# Tuning an antibody against the RBBP6 DWNN domain

The target is the DWNN domain of the mouse E3 ubiquitin-protein ligase RBBP6: VHYKFSSKLNYDTVTFDGLHISLCDLKKQIMGREKLKAADSDLQITNAQTKEEYTDDNALIPKNSSVIVRRIP

The starting binder is an antibody Fv: VH: EVQLVQSGAEVKKPGESLKISCKGSGYDSRSDIIGWVRQMPGKGLEWMGMIIIYVGDTRYSPSFQGQVTISADKSITTAYLQWSSLKASDTAMYYCAREVNIDGSSVLDPWGQGTLVTVSS VL: DIVMTQTPLSSPVTLGQPASISCRSSQSLLTSKGFNFLSWLQQRPGQPPRLLIYKASDRFSGVPDRFSGSGAGTDFTLKISRVEAEDVGVYYCMQSWDFPVTFGGGTKVEIK

Predicted starting complex, target first:
């Protein structure tokens, strides 16, 4: 999954084995990579192509998706 | 319980268009990924592609890219598989299946009952 | 694309005897977390496929314990310890390592 914070210029990449990653696990990996604590923040994840938001923690995001990330206090 | 109900059998002629459907029911349909699988008569299974119902994003097998269109109507939790111009070689059973994770592994469960498409002159 | 190769193509068995089905992948299905992205499906005559085994060896809910999966990496086996009449059908291995999802060619299990 290629992700970009709306305030940043460049995409970073979360990699995983298999076809999909859960929204919950994607958020955990992005927070870990960006050194954010779950107690202090949540993330809003939007599909970059369709502009639809992933809202269910169990939602599956396919390999090689692009998403826009927004930090929510 | 999650169920996938597919549209009924189709008999078509070459050159005709067709759109078949897969309607989901059950909990958490907003996270559903629906895959389409072809089974030619007497042959094995071929994954054609998938769609995320609520988000609209798709993936296609290279063998089917440009050959079919996968779409969805999220308001009725329905995925579609369509051809603009059918060929006799499109005669097959077409299944939809939900792509889910179980204990970190992606699997296909449940499956729809299948839609038999027969294309003959 | 990951190629999945099944043997045998047909497995006629005597009722109550074991059956064994092999599946080989063109690349390793072993994850960095130590499990394998391999599933086994059963397709009874006139029915859609159903999930039997995932992660190479884990039985799906409601699957009898006479079905067992083993193997890792590129070589996998499905065993039926004592074949029953209801086990007649075609069995497929499936990899979920990468898109496109691919299946083995199938193994027909039948009573002789």
């Amino acid at each position: 999954v290629h992700y970009k914070f709306s305030s940043k210029l460049n995409y970073d990449t979360v990699t995983f084995d298999g076809l999909h990653i859960s929204l919950c696990d994607l958020k955990k990996q992005i927070m870990g990579r960006e050194k954010l604590k779950a107690a202090d923040s949540d993330l809003q994840i939007t599909n970059a192509q369709t502009k639809e938001e992933y809202t269910d923690d169990n939602a599956l995001i396919p390999k090689n998706s692009s998403v826009i990330v927004r930090r929510i206090p | 319980e999650v169920q996938l109900v597919q549209s009924g059998a189709e008999v078509k002629k070459p050159g005709e268009s067709l759109k078949i459907s897969c309607k989901g029911s059950g909990y958490d349909s907003r996270s559903d990924i629906i895959g389409w699988v072809r089974q030619m008569p007497g042959k094995g299974l071929e994954w054609m592609g998938m769609i995320i119902i609520y988000v609209g994003d798709t993936r296609y097998s290279p063998s089917f890219q440009g050959q079919v269109t996968i779409s969805a109507d999220k308001s009725i939790t329905t995925a579609y598989l369509q051809w603009s111009s059918l060929k006799a070689s499109d005669t097959a059973m077409y299944y939809c299946a939900r792509e889910v994770n179980i204990d970190g592994s992606s699997v296909l469960d449940p499956w729809g009952q299948g839609t038999l498409v027969t294309v003959s002159s | 694309d990951i190629v999945m190769t099944q043997t045998p193509l047909s497995s006629p068995v005597t009722l109550g005897q074991p059956a064994s089905i092999s599946c080989r992948s063109s690349q390793s299905l072993l994850t960095s977390k130590g499990f394998n992205f391999l599933s086994w499906l059963q397709q009874r005559p006139g029915q859609p496929p159903r999930l039997l085994i995932y992660k190479a060896s884990d039985r799906f809910s409601g699957v009898p314990d006479r079905f067992s999966g083993s193997g890792a990496g590129t070589d996998f086996t499905l065993k039926i310890s004592r074949v029953e009449a209801e086990d007649v059908g075609v069995y497929y291995c499936m990899q979920s390592w990468d898109f496109p999802v691919t299946f083995g060619g199938g193994t027909k299990v039948e009573i002789k």

Binder residues carry H: or L: for the heavy or light chain, while target residues have no prefix. Numbering is sequential along each chain.

The site spans strands and loops. The light chain meets the loop at D17, G18 and L19 and reaches K63. CDR-H3 sits against H20 and L60, while CDR-H2 covers N47, T50, E52, Y54 and S65. Both chains touch P62.

Every statement about binding here comes from computed structures and their computed ranking, with no experiment behind it. Each round changes the template, the best design so far.

## Round 1: L:F99M

With L:F99M in CDR-L3, predicted affinity falls. The phenylalanine rests against both L19 and P62, whereas methionine keeps only L19. A broad, rigid ring probably bridges these nonpolar residues better than a flexible chain does. The starting design remains the template.

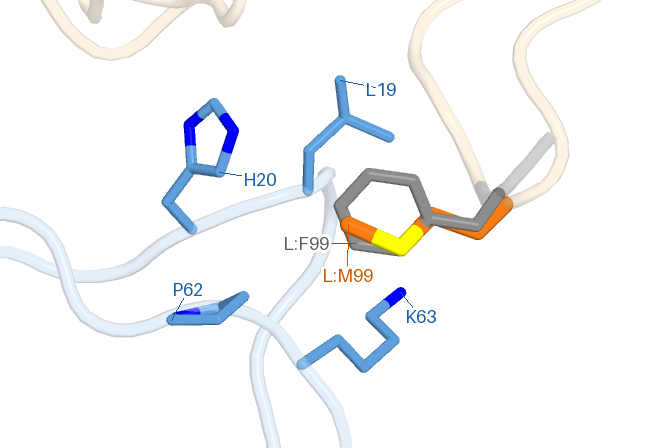
L:F99M near L19, H20, P62 and K63, with the old side chain in gray, the new one in orange and target residues in blue. The close-ups each come from a single predicted structure, whose polar contacts are dashed; the discussion ignores those that don't recur across predictions.

## Round 2: H:I52R and H:R59Y

Combining H:I52R and H:R59Y in CDR-H2 gives a design predicted to bind far worse. Arginine at H:52 reaches Y54 and hydrogen bonds to the L60 backbone, but gives up isoleucine's contact with P62. Tyrosine at H:59 only grazes N64, losing the old arginine's contact with P62 and its hydrogen bonds to S65 and the K63 backbone. Either change could be responsible, and neither is kept.

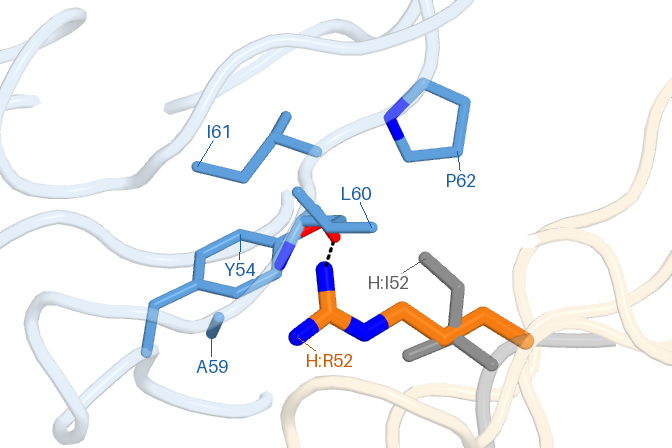
H:I52R beside Y54, L60 and P62.

## Round 3: H:D57F

Predicted affinity rises with H:D57F in CDR-H2. The aspartate offered a hydrogen bond to N47; phenylalanine instead lies across N47, Q49, P62 and S65. Even polar side chains offer surface for a ring to cover, and proline pairs well with aromatics. That wider fit seems to outweigh the losses, which include the bond from H:R59 to S65. This design becomes the template.

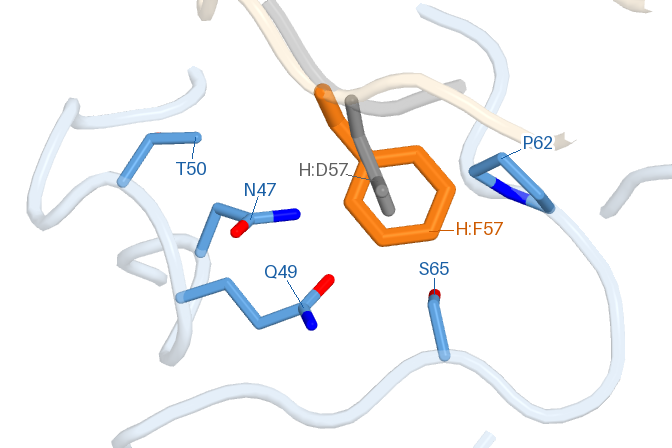
H:D57F among N47, Q49, T50, P62 and S65.

## Round 4: H:N101L and L:F37L

The design carrying H:N101L in CDR-H3 and L:F37L in CDR-L1 is predicted to bind better. H:101 still meets L60, now leucine against leucine, plausibly a better match than a polar amide. The smaller side chain at L:37 keeps D17 but lets go of G18, and H:E99 settles against H20. The effects of the two changes cannot be separated, and both enter the template.

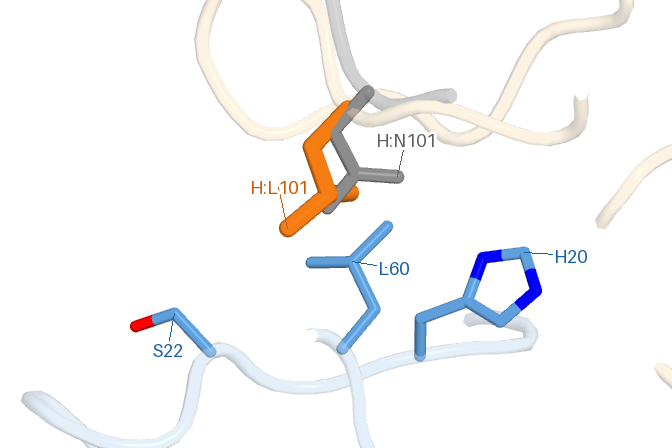
H:N101L with H20, S22 and L60.

## Round 5: H:V55A and H:F57A

After H:V55A and H:F57A in CDR-H2, predicted affinity is lower. Alanine at H:55 retains Y54 and the backbone hydrogen bond to T50, but loses N47 and E52. At H:57, the ring's broad coverage shrinks to a brush with N47 and T50. Lost packing is the likely cost, and the template stands.

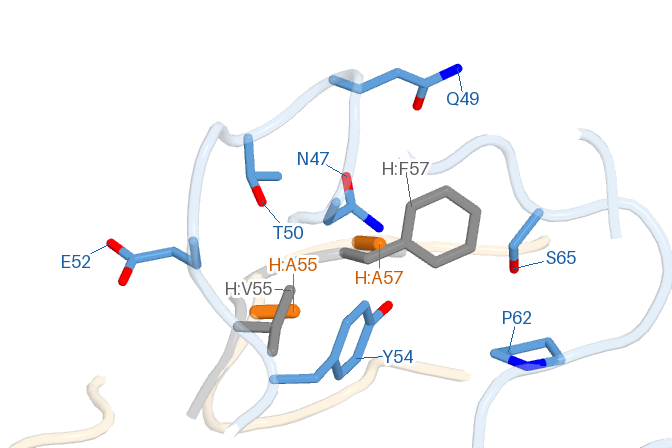
H:V55A and H:F57A facing N47, T50, E52, Y54 and P62.

## Round 6: H:R30K, H:I33V and L:W97M

H:R30K and H:I33V in CDR-H1, together with L:W97M in CDR-L3, leave predicted affinity about the same. The lysine only skims the target, and the valine keeps L60 while adding H20. Methionine preserves tryptophan's contact with D17 and the hydrogen bonds to G18 and K63. Those bonds use the binder's backbone, which may explain the tolerance. Nothing is carried forward.

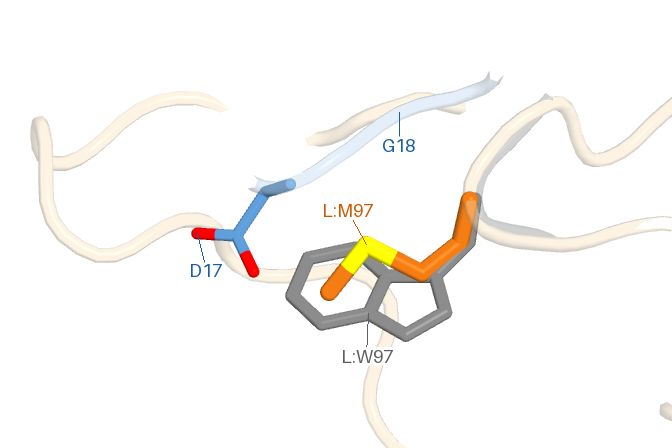
L:W97M next to D17 and G18.

## Round 7: H:I52V and H:V100G

Predicted affinity holds steady with H:I52V in CDR-H2 and H:V100G in CDR-H3. Valine at H:52 loses Y54 but stays against P62, unlike the arginine of round 2. H:V100 scarcely reached L60, so removing its side chain probably sacrifices little. The template is unchanged.

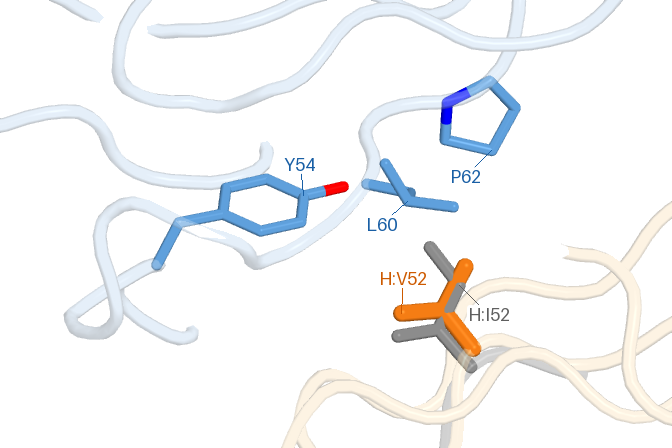
H:I52V alongside Y54, L60 and P62.

## Round 8: H:I33V, H:V100G and L:W97M

Grouped together, H:I33V, H:V100G and L:W97M give a design predicted to bind about as well as the template. This time valine at H:33 sits only loosely by H20 and L60, while the backbone bonds at L:97 persist. Salt bridges form from H:R30 to D56 and from L:D98 to K63, perhaps offsetting hydrogen bonds lost at H20 and D17. The changes are set aside.

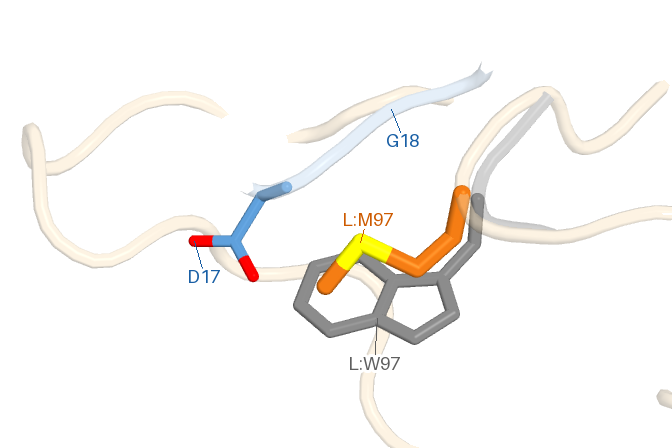
L:W97M with target residues D17 and G18.

## Round 9: H:I52K, H:R59V and L:D98Y

Predicted affinity falls sharply with H:I52K and H:R59V in CDR-H2 plus L:D98Y in CDR-L3. Lysine trades P62 for a hydrogen bond to the L60 backbone, and valine loses the bond to the K63 backbone. L:98 is marginal before and after.

As in round 2, a long, charged residue replaces a nonpolar contact with P62 just as H:R59 disappears, so the blame cannot be divided. The template stays.

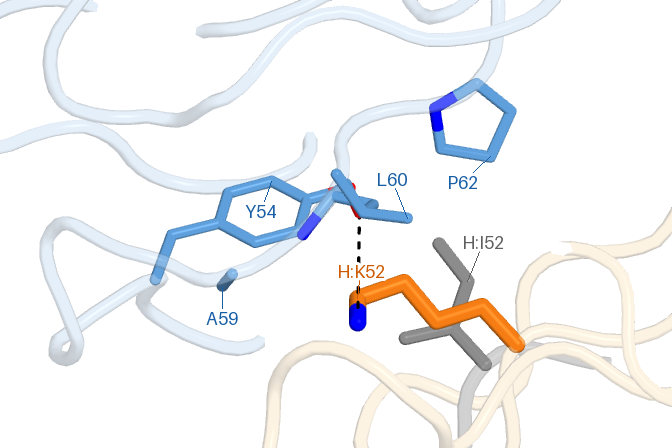
H:I52K near Y54, A59, L60 and P62.

## Round 10: H:S29K, H:F57Y and H:V100F

H:S29K, H:F57Y and H:V100F, one in each heavy-chain CDR, make little difference to predicted affinity. Tyrosine covers the same residues as phenylalanine, suggesting that the ring is what counts at H:57. Lysine drops serine's hydrogen bond to D56, and even a large residue at H:100 hardly reaches L60. None is adopted.

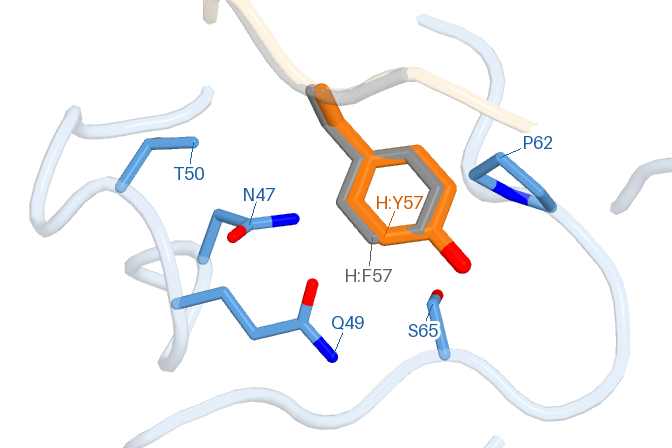
H:F57Y against N47, Q49, P62 and S65.

## Round 11: H:V100G and L:W97M

With just H:V100G and L:W97M, predicted affinity is essentially level. Glycine remains at the fringe of H20 and L60, and methionine reproduces tryptophan's contacts. Neither original side chain appears essential, though the template retains both.

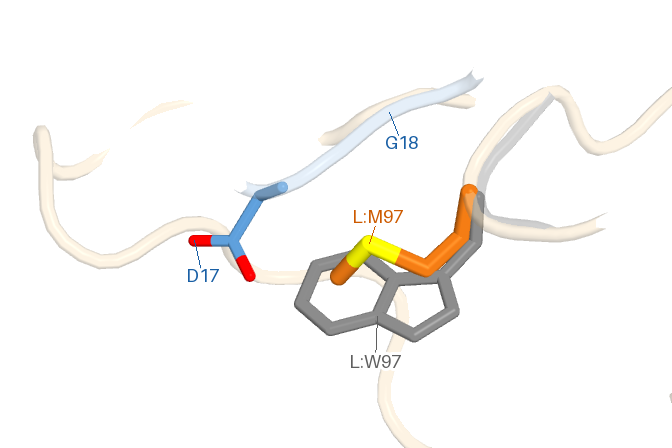
L:W97M beside the loop residues D17 and G18.

## Round 12: L:S32T

L:S32T in CDR-L1 brings no clear shift in predicted affinity. Threonine, like serine, hydrogen bonds to D17 through both backbone and hydroxyl, and its extra methyl group finds no new partner. Serine stays in the template.

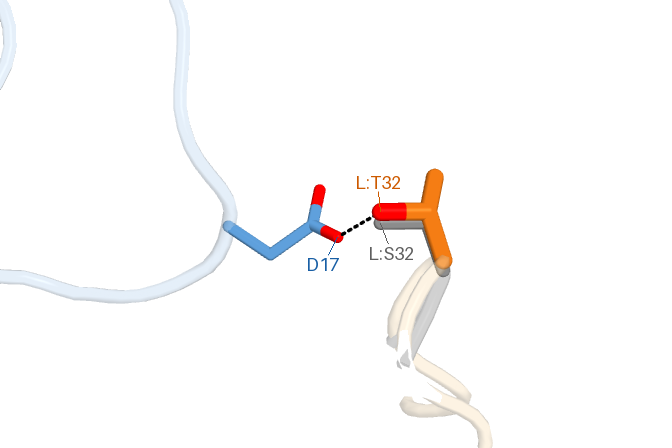
L:S32T facing D17.

## Round 13: H:R30K

On its own, H:R30K in CDR-H1 leaves predicted affinity much as it was. Arginine has no lasting contact here, and lysine merely brushes T55 and D56. Swapping one positive residue for another at the rim seems to matter little, and the template holds.

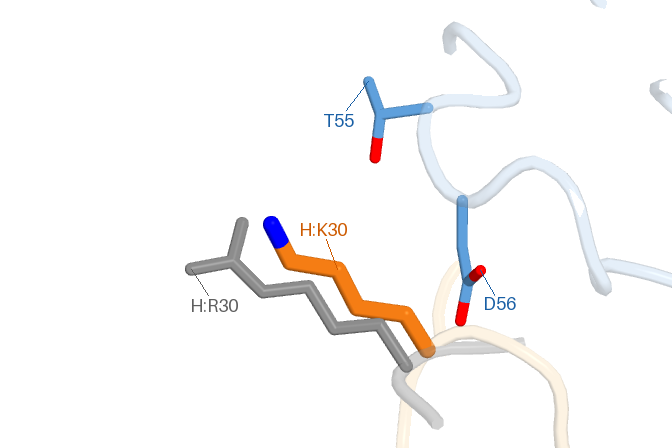
H:R30K near T55 and D56.

## Round 14: H:F57D, H:V100T and L:L37A

The variant with H:F57D, H:V100T and L:L37A is predicted to bind worse. Aspartate recovers its hydrogen bond to N47 but abandons Q49, P62 and S65. Alanine at L:37 no longer reaches D17, L:S32 loses its side-chain bond there, and H:100 stays peripheral. Round 3 points to the missing ring as a likely cause, although the looser hold on D17 may contribute. All three changes are dropped.

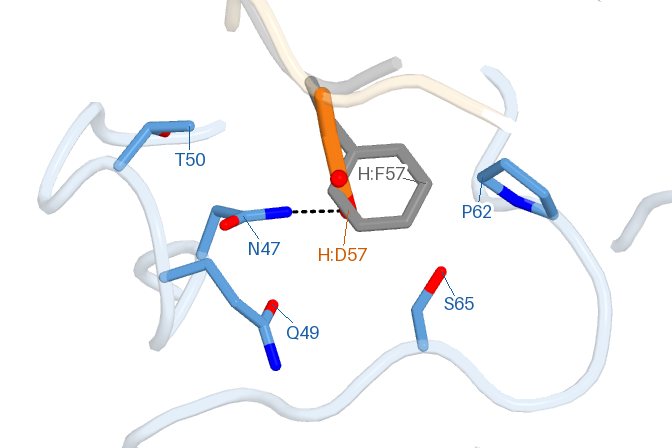
H:F57D with N47, Q49, P62 and S65.

## Round 15: L:S96L

L:S96L in CDR-L3 lowers predicted affinity. Both residues sit against L19, so the contacts offer little explanation. Leucine may crowd a space suited to serine, and the model also puts H:D28 near the like-charged D56, though that occurs in neutral rounds too. The template keeps serine.

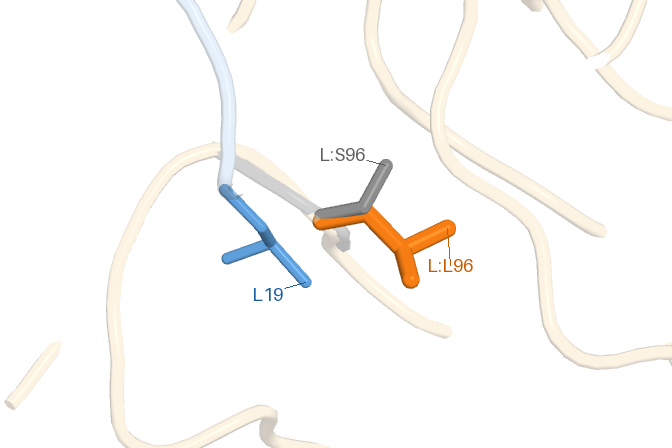
L:S96L next to L19.

## Round 16: H:R30K, H:I52V and L:S32T

Predicted affinity is slightly higher when H:R30K, H:I52V and L:S32T come together. Lysine makes no stable contact, valine keeps P62 while losing Y54, and threonine preserves the bonds to D17. Each change appeared earlier in a neutral round, and the contacts do not explain the small gain. All three join the template.

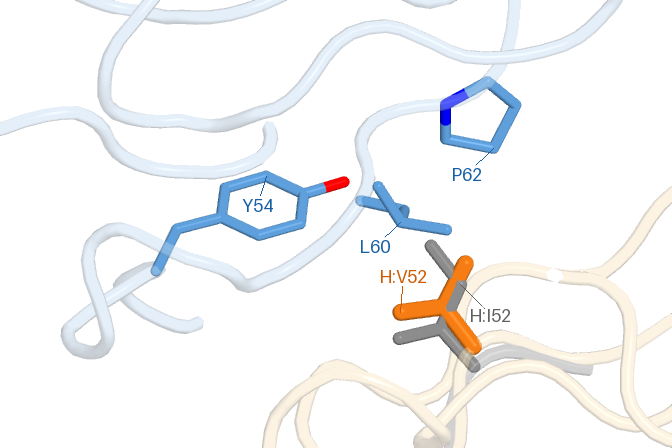
H:I52V among Y54, L60 and P62.

## Round 17: H:V100L, L:T31R and L:W97F

With H:V100L in CDR-H3, L:T31R in CDR-L1 and L:W97F in CDR-L3, predicted affinity hardly moves. H:100 remains at the edge, and both new light-chain residues still lean on D17. A backbone bond from L:97 to G18 and a salt bridge from L:D98 to K63 reappear without evident benefit. The changes are not kept.

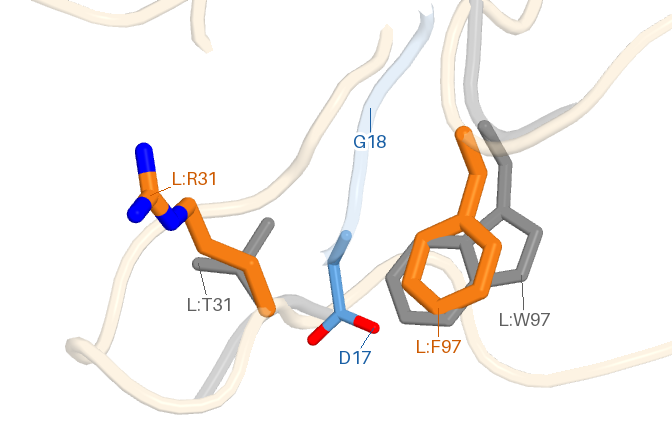
L:W97F and L:T31R beside D17 and G18.

## The resulting design

The best design is the template from round 16: VH: EVQLVQSGAEVKKPGESLKISCKGSGYDSKSDIIGWVRQMPGKGLEWMGMIVIYVGFTRYSPSFQGQVTISADKSITTAYLQWSSLKASDTAMYYCAREVLIDGSSVLDPWGQGTLVTVSS VL: DIVMTQTPLSSPVTLGQPASISCRSSQSLLTTKGFNLLSWLQQRPGQPPRLLIYKASDRFSGVPDRFSGSGAGTDFTLKISRVEAEDVGVYYCMQSWDFPVTFGGGTKVEIK

It carries H:R30K, H:I52V, H:D57F, H:N101L, L:S32T and L:F37L. It is predicted to bind far better than the start, and its interface is modelled with confidence.

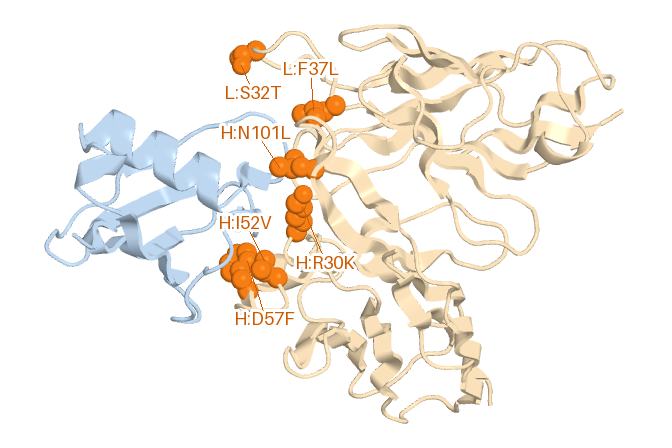
The whole final complex, with the target in pale blue, the binder in pale orange and side chains that differ from the start as orange spheres.

## What this target wants

The predictions favor aromatic and nonpolar cover around P62. The clearest case is a ring at H:57 spanning N47, Q49, P62 and S65, where tyrosine appears to serve as well as phenylalanine. They also favor phenylalanine at L:99, bridging L19 and P62, and compact isoleucine or valine at H:52. Leucines at H:101 and L:37, facing L60 and D17 respectively, are favored as a pair.

Around this core, the best design keeps H:V55 against E52 and Y54, along with polar anchors: H:R59 to the K63 backbone, H:E99 and H:S106 to H20, H:K74 to E52, and a hydroxyl at L:32 to D17. H:30, H:100 and L:97 appear tolerant of the replacements tried.

The predictions argue against leucine at L:96, methionine at L:99, aspartate at H:57, and trimming H:55 and H:57 together to alanine. Above all, they disfavor a long, positive side chain at H:52 combined with the loss of H:R59.